Substitutions in a nanobody against a bacterial transcobalamin-like protein

The target was a bacterial transcobalamin-like C-terminal domain-containing protein.

Target sequence: MDLVTVQITGGPSTSVAWTQGMNVQQAMELAYVAINNSQQFTYALQYYGSYGYLVMMINETYDSFFSSSAPYWYWELLVNGQPSSLGIDSEILNPGDEVTFQFSQYSANLHSKSSLQVKFDNQLKRD

Starting nanobody, numbered sequentially along the chain: QVQLQESGGGLVQPGGSLRLSCAASGTFAVYAVLGWYRQAPGKERELVASILLDIFKSYAESVEGRFTISRDNVKNTLYLQMNSLKPEDTAMYYCRDESTGSWGQGTQVTVSS

Predicted starting complex, target first:
């Protein structure tokens, strides 16, 4: 069975079945079903026209594009460790691909990025 | 790495307009911060404008209201529309992908009578 991996930096990671023509959005939908726990994994999308759909929220951590000045926080899509140039609805996956979402920041005038570890709900921990 | 190439510079009279383009050899990341810089002779390179998506735009005070930064995600091209040009806008103009640190080679803009 061909698989792709959907992972959230600092959060859940799951593998789902790959099918020909699958995009990141479809992989996220399968990951949501496979995890079967909205407190561990849930998300919201925002439409950005020619950029397509981007992730605005994972597990109640929202991007900050419409609410304030820098620094701007966002859910960065990485495919095999490389930033995507496409929205989740256009990024087509190959077997074995690793899809990562990480919560990143930059100011409008910053020359570098950083990433932050997003904490997930502790109610799901055994301990 | 993405290679950047500027074009559209030239000689223009005061009050004139130019549109600069910055073509990339690859694709810009969706969340790339892109910028235009300029450097006049004997001066330090300064940020002129920056853009994130087509939503967040920032301008140097000296060009605000006269220059417009834009990005065409389909053509993978960054633009700077320069209106009401003044002699003090004379400089070499550079584009930059702030996310990768890549620079273009520059295009000369000269505003003179």
């Amino acid at each position: 069975m061909d698989l792709v991996t959907v992972q959230i930096t600092g959060g859940p990671s799951t593998s789902v079945a790959w099918t020909q023509g699958m995009n990141v959005q479809q992989a996220m939908e399968l990951a949501y079903v496979a995890i079967n726990n909205s407190q561990q994994f849930t998300y919201a999308l925002q439409y950005y026209g020619s950029y397509g759909y981007l992730v605005m929220m994972i597990n109640e951590t929202y991007d900050s594009f419409f609410s304030s000045s820098a620094p701007y926080w966002y859910w960065e899509l990485l495919v095999n460790g490389q930033p995507s140039s496409l929205g989740i609805d256009s990024e087509i996956l190959n077997p074995g691909d690793e899809v990562t979402f990480q919560f990143s920041q930059y100011s409008a005038n910053l020359h570098s990025k950083s990433s932050l570890q997003v904490k997930f709900d502790n109610q799901l921990k055994r301990d | 790495q993405v290679q950047l190439q500027e074009s559209g510079g030239g000689l223009v009279q005061p009050g004139g307009s130019l549109r600069l383009s910055c073509a990339a050899s690859g694709t810009f990341a969706v969340y790339a911060v892109l910028g235009w810089y300029r450097q006049a002779p004997g001066k330090e390179r300064e940020l002129v404008a920056s853009i994130l998506l087509d939503i967040f735009k920032s301008y140097a005070e000296s060009v605000e209201g006269r220059f417009t930064i834009s990005r065409d995600n389909v053509k993978n091209t960054l633009y700077l529309q320069m209106n009401s040009l003044k002699p003090e806008d004379t400089a070499m103009y550079y584009c930059r992908d702030e996310s990768t640190g890549s620079w273009g080679q520059g295009t000369q803009v000269t505003v003179s009578s």

Every structure and effect on binding described here was a computational prediction, and none was measured.

With Val33Trp engineered into CDR1, the binder was predicted to be a tighter partner for the target. Valine had rested against only the target's Tyr106, whereas tryptophan also reached Tyr72 and Leu110. The binder shifted, bringing its Glu98 against Leu110 too. The broad indole ring probably bridged loop residues that valine was too small to span. This mutant became the parent sequence.

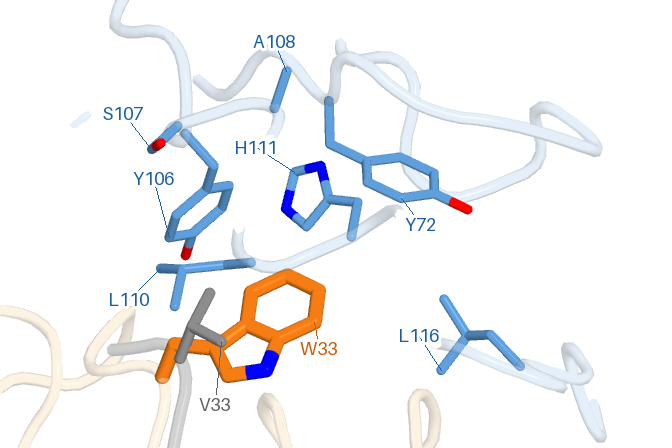
Val33Trp, with the old side chain in gray, the new one in orange and target residues, including Tyr72, Tyr106 and Leu110, in blue. Here and below, any dashes link polar atoms that lie close in one sampled model; the text counts only contacts that most of the models share.

The mutant combining Leu53Ala and Phe56Asp in CDR2 was expected to lose much of its affinity. Leu53 had lain against the target's Tyr48, Tyr51 and Phe65, and Phe56 against its Phe65, Leu116 and Val118. The mutant could not be placed reliably on the target. Removing so much nonpolar surface was the likely cause, though the two effects could not be separated.

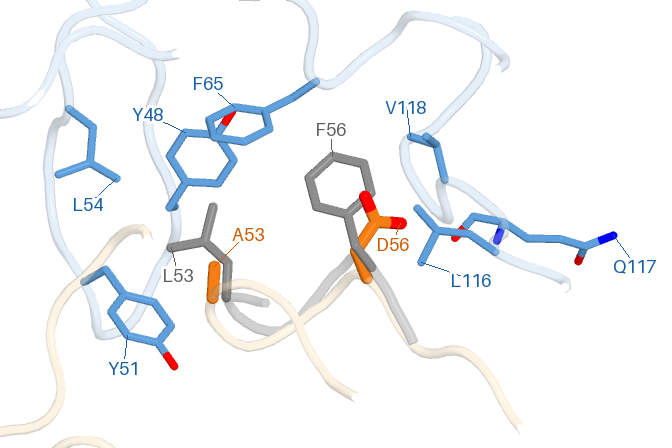
Leu53Ala and Phe56Asp laid onto the parent's pose, near target Tyr48, Tyr51, Phe65 and Val118.

For Lys57Arg with Ser58Met, the affinity prediction was a decline from the parent sequence. Both original CDR2 residues had only grazed the target's Ser115. Methionine found target Val118, while arginine had no lasting partner. The binder moved, and its Tyr31 and Leu52 lost a hydrogen bond and packing, respectively, with target Tyr106, while its Glu98 left Leu110. Those losses seemingly outweighed the gain.

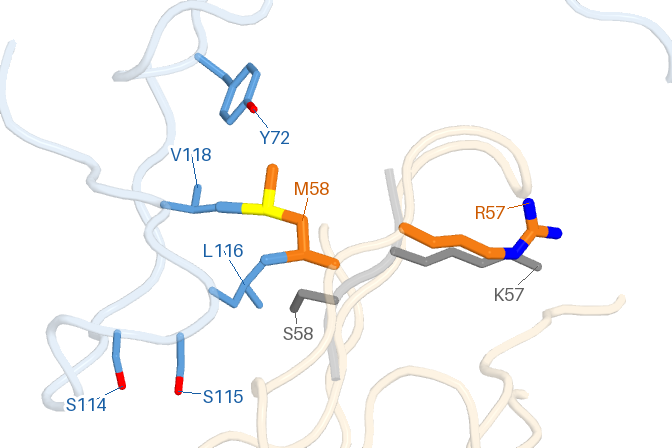
Lys57Arg and Ser58Met beside target Ser114, Ser115, Leu116 and Val118.

The model suggested that Val30Phe with Lys57Met left affinity far lower than before. Val30 in CDR1 had nestled against the target's Leu54, Ser85 and Leu86, with a hydrogen bond between its backbone and that of Ser84, whereas the binder's Lys57 was peripheral. No trustworthy complex emerged. A phenyl ring may have been too bulky at position 30, but it was not tried alone.

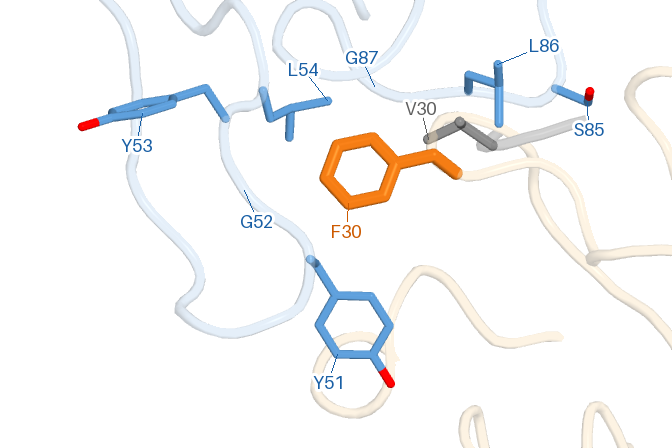
Val30Phe among target Tyr51, Leu54, Ser85 and Leu86.

Against the target, the Leu52Phe mutant was predicted to perform far worse than the parent sequence. This CDR2 leucine had touched the target's Phe65 and Tyr106; phenylalanine met Phe65 and Leu54 instead. The altered pose made some new contacts, but the binder's Tyr31 lost its packing with Phe65 and its backbone hydrogen bond to Tyr106. The rigid ring apparently could not fit where leucine had.

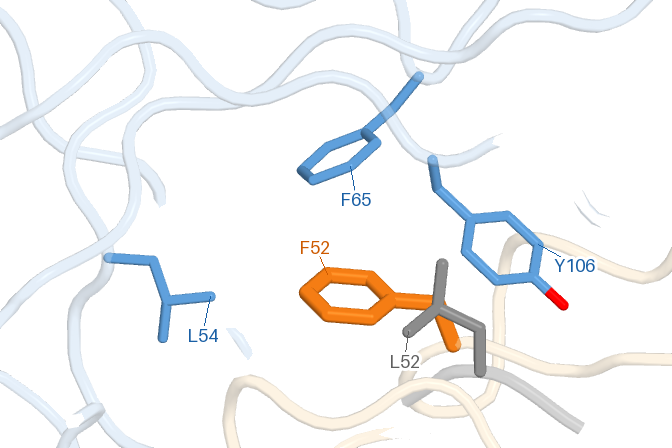
Leu52Phe with target Leu54, Phe65 and Tyr106.

Introducing Trp33Pro and Leu52Lys together made the binder a much looser partner in the prediction. Trp33 had covered the target's Tyr72, Tyr106 and Leu110, and Leu52 its Phe65 and Tyr106. The mutant had no dependable pose to inspect. Proline removes the indole and constrains the backbone, and lysine brings charge to an aromatic surface, so either could have been responsible.

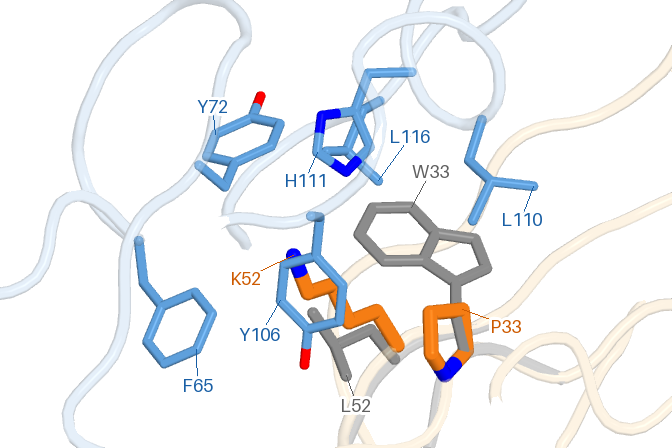
Trp33Pro and Leu52Lys laid onto the parent's pose, near target Phe65, Tyr72, Tyr106 and Leu110.

The Leu52Arg mutant was computed to lose a great deal of affinity. Arginine stayed against the target's Phe65 but exchanged Tyr106 for Tyr74. As with phenylalanine here, the binder moved, its Tyr31 lost hold of target Phe65 and the hydrogen bond to Tyr106, and its Glu98 left target Leu110. Similar damage from such different side chains suggested that leucine's shape mattered.

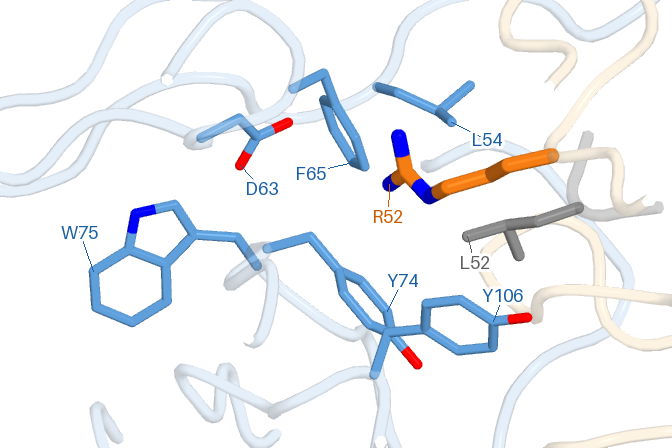
Leu52Arg with target Asp63, Phe65, Tyr74 and Tyr106.

Predicted affinity for Val30Ile with Tyr59Leu showed no real departure from the parent sequence. Isoleucine kept valine's contacts, including the backbone bond to target Ser84, and added target Tyr51. In CDR2, leucine gave up tyrosine's faint touch on target Lys113. Position 30 seemed to tolerate a slightly larger branched side chain, but neither substitution was carried forward.

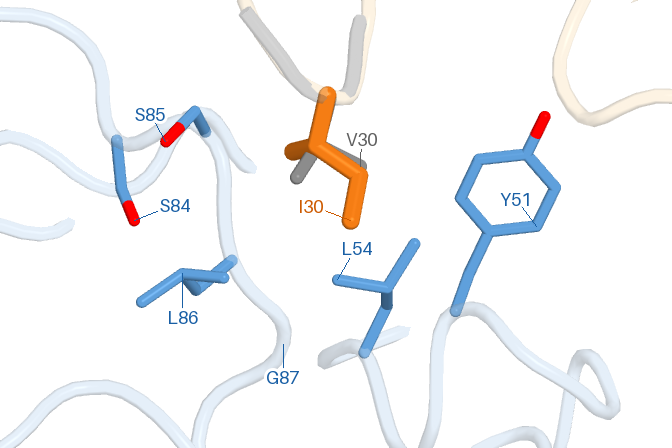
Val30Ile among target Tyr51, Leu54, Ser84, Ser85 and Leu86.

According to the model, Tyr31Phe with Leu53Ile left affinity much lower. Tyr31 in CDR1 had contacted the target's Leu54, Phe65, Tyr74 and Glu76, with its backbone bonded to Tyr106. In the new pose, phenylalanine sat on a largely different patch that included target Tyr48, Tyr51 and Leu86. Ile53 lacked leucine's contact with target Phe65, and the binder's Trp33 left Tyr72. Two conservative substitutions had together rearranged the interface.

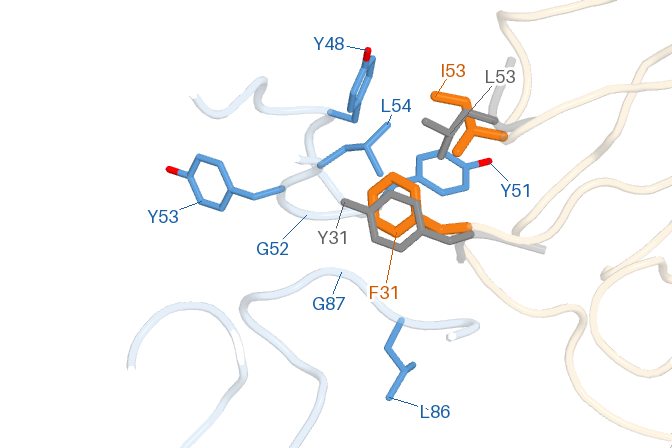
Tyr31Phe and Leu53Ile near target Tyr48, Tyr51 and Leu86, with the parent laid onto the new pose.

The Tyr31Gln mutant was predicted to perform better against the target than the parent sequence. Glutamine gave up the target's Phe65 and Glu76 but kept Leu54, Tyr74 and the backbone bond to Tyr106. It also formed hydrogen bonds to the backbone of target Trp75 and Leu77. An amide can both donate and accept hydrogen bonds, which probably suited this strand. The parent sequence now carried Val33Trp and Tyr31Gln.

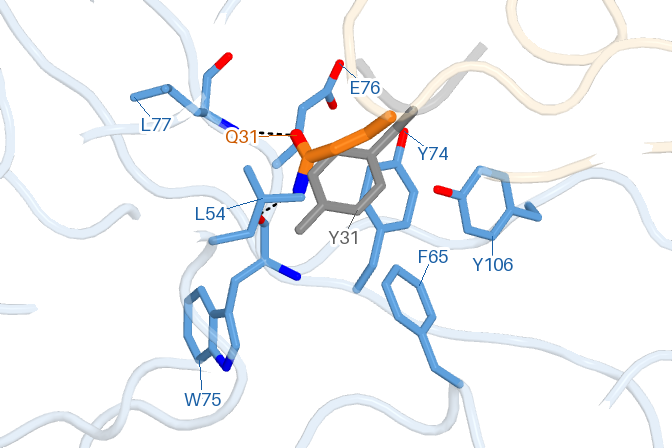
Tyr31Gln beside target Leu54, Tyr74, Trp75, Leu77 and Tyr106.

With Lys57Ile and Ser99Thr built in, the binder was modelled as a tighter partner. Lysine had brushed the target's Ser114, and isoleucine made no persistent contact. In CDR3, threonine skimmed target Tyr74 as well as the Tyr106 that serine had approached. Elsewhere, the binder's Asp54 gained a hydrogen bond to target Tyr51. The substituted residues' own contacts did little to explain the gain, and both joined the parent sequence.

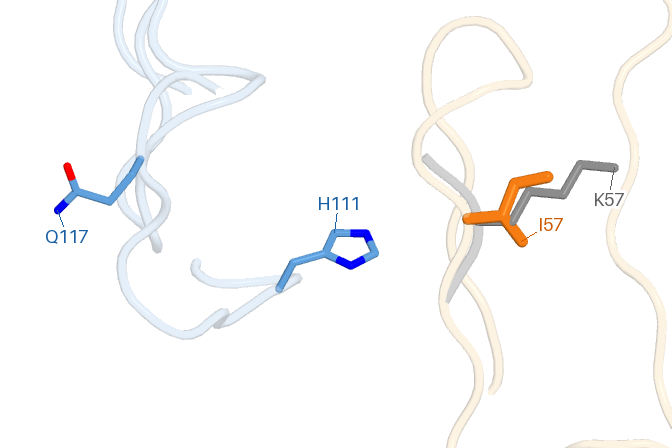
Lys57Ile with target His111 and Gln117.

The mutant carrying Trp33Tyr and Leu52His was expected to lose affinity heavily. Tryptophan had by now spanned the target's Tyr72, Tyr106, Leu110 and His111, whereas tyrosine, in a shifted pose, met only Phe65 and Tyr106. Histidine kept target Phe65 but lost Tyr106. The smaller ring at 33 and the more polar residue at 52 may both have weakened the hold on the target's loops.

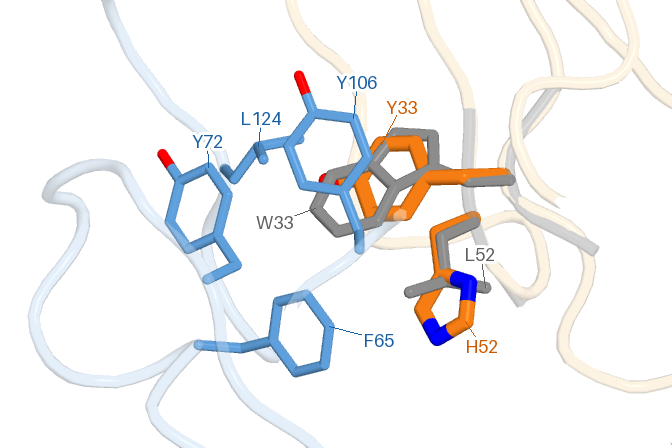
Trp33Tyr and Leu52His near target Phe65, Tyr72 and Tyr106, with the parent laid onto the new pose.

For Ala32Ser, the computed affinity was about level with that of the parent sequence. Although this CDR1 position lay between the binder's closely engaged Gln31 and Trp33, neither alanine nor serine made stable contact with the target. The added hydroxyl presumably had nothing there to bond with, and alanine was retained.

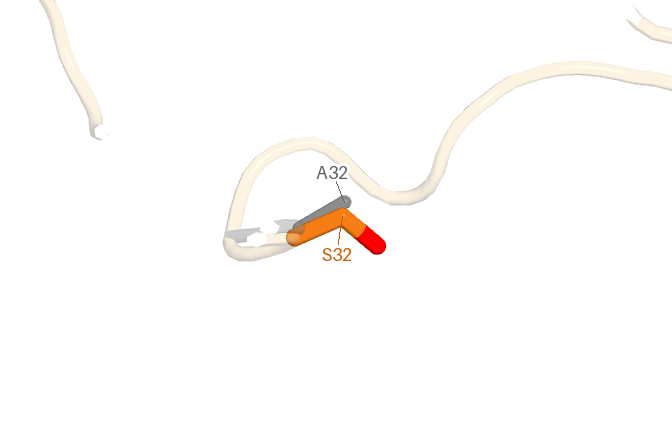
Ala32Ser, with no target residue close enough to be drawn.

The model indicated that Leu52Arg, made this time in the updated parent sequence, left affinity lower than before. Arginine kept both of leucine's target partners, Phe65 and Tyr106, and added a hydrogen bond to Tyr106, while a shift brought the binder's Trp33 onto Phe65. The contacts alone did not explain the decline. Partly burying a charge may have cost more than the hydrogen bond returned.

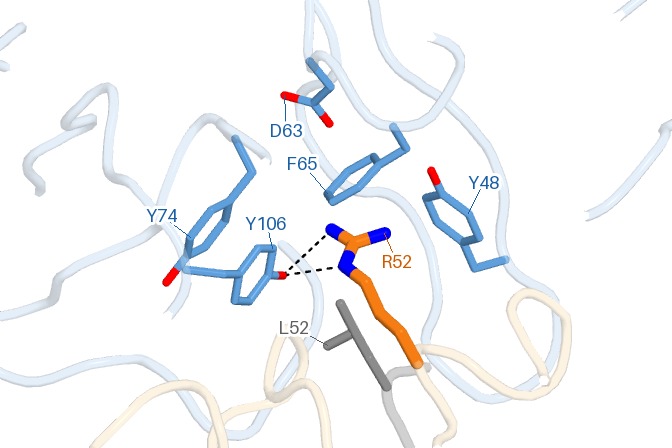
Leu52Arg among target Tyr48, Phe65, Tyr74 and Tyr106.

Against the target, the Leu52Lys mutant performed far worse than the parent sequence in the prediction. Lysine still lay against target Phe65 but replaced leucine's packing against Tyr106 with a hydrogen bond. The binder moved and picked up polar contacts elsewhere, yet its Gln31 lost the bond to target Leu77 and its framework Arg71 left target Tyr51. Again, a charge seemed poorly suited to these aromatic neighbors.

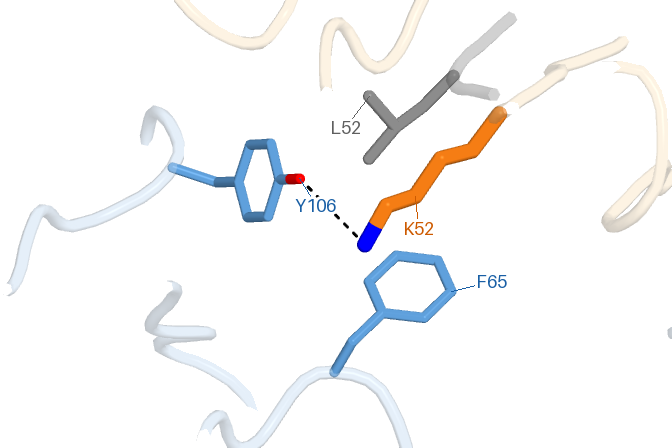
Leu52Lys with target Phe65 and Tyr106.

Engineering in Trp33Arg and Phe56Glu gave what was predicted to be a looser partner. Arginine only glanced off the target's Tyr72 and Tyr106, where tryptophan had packed broadly. Glutamate formed a hydrogen bond to target Tyr72 in place of phenylalanine's contact with Phe65. As the pose changed, the binder's Gln31 and Asp54 lost their bonds to target Leu77 and Tyr51, respectively. The charged pair was probably a poor replacement for the aromatic surface it removed.

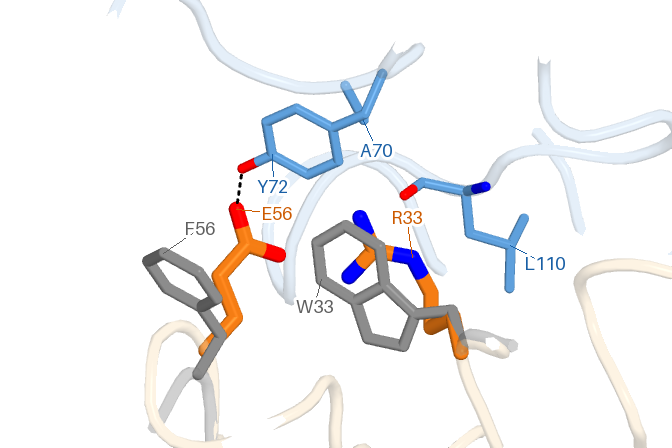
Trp33Arg and Phe56Glu near target Ala70, Tyr72 and Leu110, with the parent laid onto the new pose.

The mutant with Ala29Asn and Ile57Phe was expected to lose affinity. Alanine in CDR1 had lightly touched the target's Pro83 to Ser85, and Ile57 had no regular partner. Asparagine bonded to the backbone of target Ser84 and leaned on Ser85, while the Phe57 backbone bonded to that of target Ser114. However, the binder's Val30 switched its backbone bond from Ser84 to Ser85 and stopped packing against Leu54 and Ser85. Asparagine may have gained its contacts at its neighbor's expense.

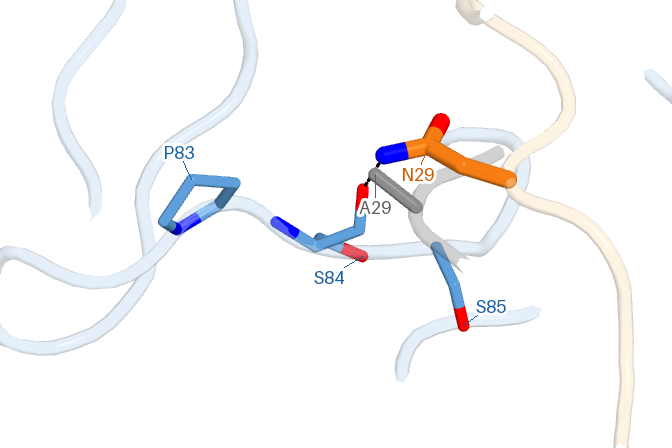
Ala29Asn beside target Pro83, Ser84 and Ser85.

The affinity forecast for Thr27Gln with Gln31Asp was a steep decline from the parent sequence. Thr27 in CDR1 had scarcely reached the target's Ser85, while Gln31 had bonded to the backbone of target Trp75 and Leu77. No convincing complex was obtained. Aspartate is shorter, charged and unable to donate a side-chain hydrogen bond, making it the likelier cause, although it was not isolated.

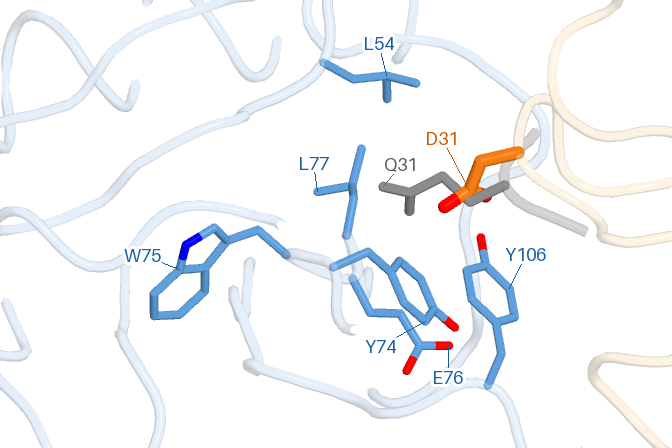
Gln31Asp laid onto the parent's pose, near target Tyr74, Trp75, Glu76 and Leu77.

The model suggested that Trp33Thr with Ser58Thr lowered affinity. Of tryptophan's target partners, Thr33 kept Leu110 and lost Tyr72, Tyr106 and His111. The binder's Ser58 had formed a hydrogen bond to target His111, whereas Thr58 merely brushed Leu110 and Ser112. Both substitutions thinned contact with the same loop, and a new contact between the binder's Leu53 and target Phe65 apparently did not compensate.

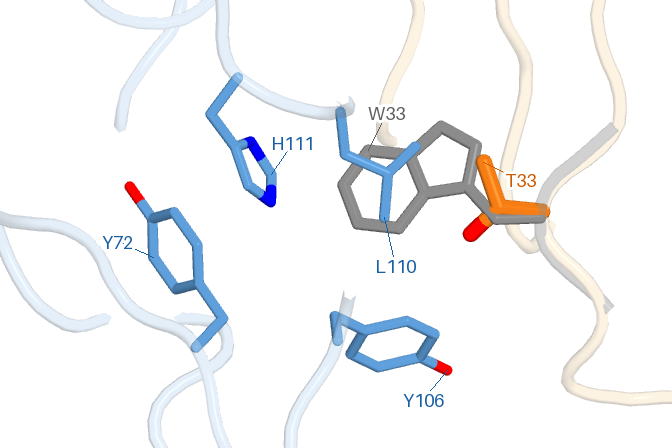
Trp33Thr with target Tyr72, Tyr106, Leu110 and His111.

The best design overall carried Tyr31Gln, Val33Trp, Lys57Ile and Ser99Thr. It was predicted to bind far better than the starting nanobody, and its interface was modelled with confidence.

Final sequence: QVQLQESGGGLVQPGGSLRLSCAASGTFAVQAWLGWYRQAPGKERELVASILLDIFISYAESVEGRFTISRDNVKNTLYLQMNSLKPEDTAMYYCRDETTGSWGQGTQVTVSS

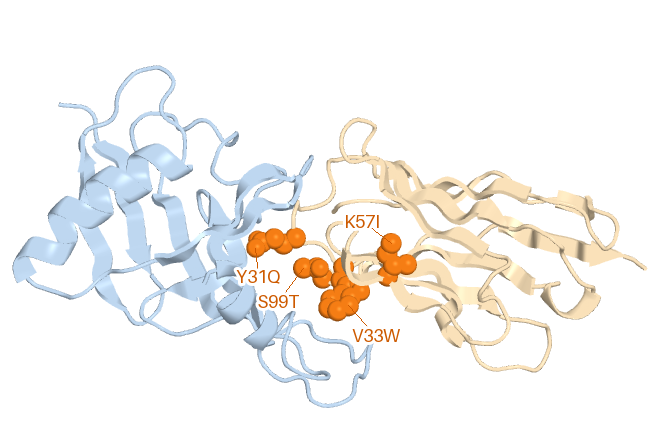
The final complex, with the target in pale blue, the binder in pale orange and the side chains that differ from the start as orange spheres.

Taken together, the predictions favored a binder that covered the target's exposed aromatic residues with CDR1 and CDR2. The clearest preferences were tryptophan at binder position 33, spanning target Tyr72, Tyr106, Leu110 and His111; glutamine at 31, offering a neutral amide to the backbone of target Trp75 and Leu77; and leucine at 52, fitting against target Phe65 and Tyr106.

Paired substitutions gave less direct support for a branched aliphatic residue at binder position 30, leucine at 53 against target Tyr48 and Tyr51, phenylalanine at 56 against target Phe65, and serine at 58 bonded to target His111. The binder's Asp54, Arg71 and Asn73 also met target Tyr51 but were never varied, and its Ile57 and Thr99 helped as a pair despite little contact.

The predictions argued against a charge or an aromatic ring at binder position 52. With the caution due to double mutants, they also disfavored a smaller residue at 33, a bulky ring at 30, and acidic residues at 31 or 56. New hydrogen bonds were generally not favored when they came with a shifted pose or displaced a well-seated neighbor.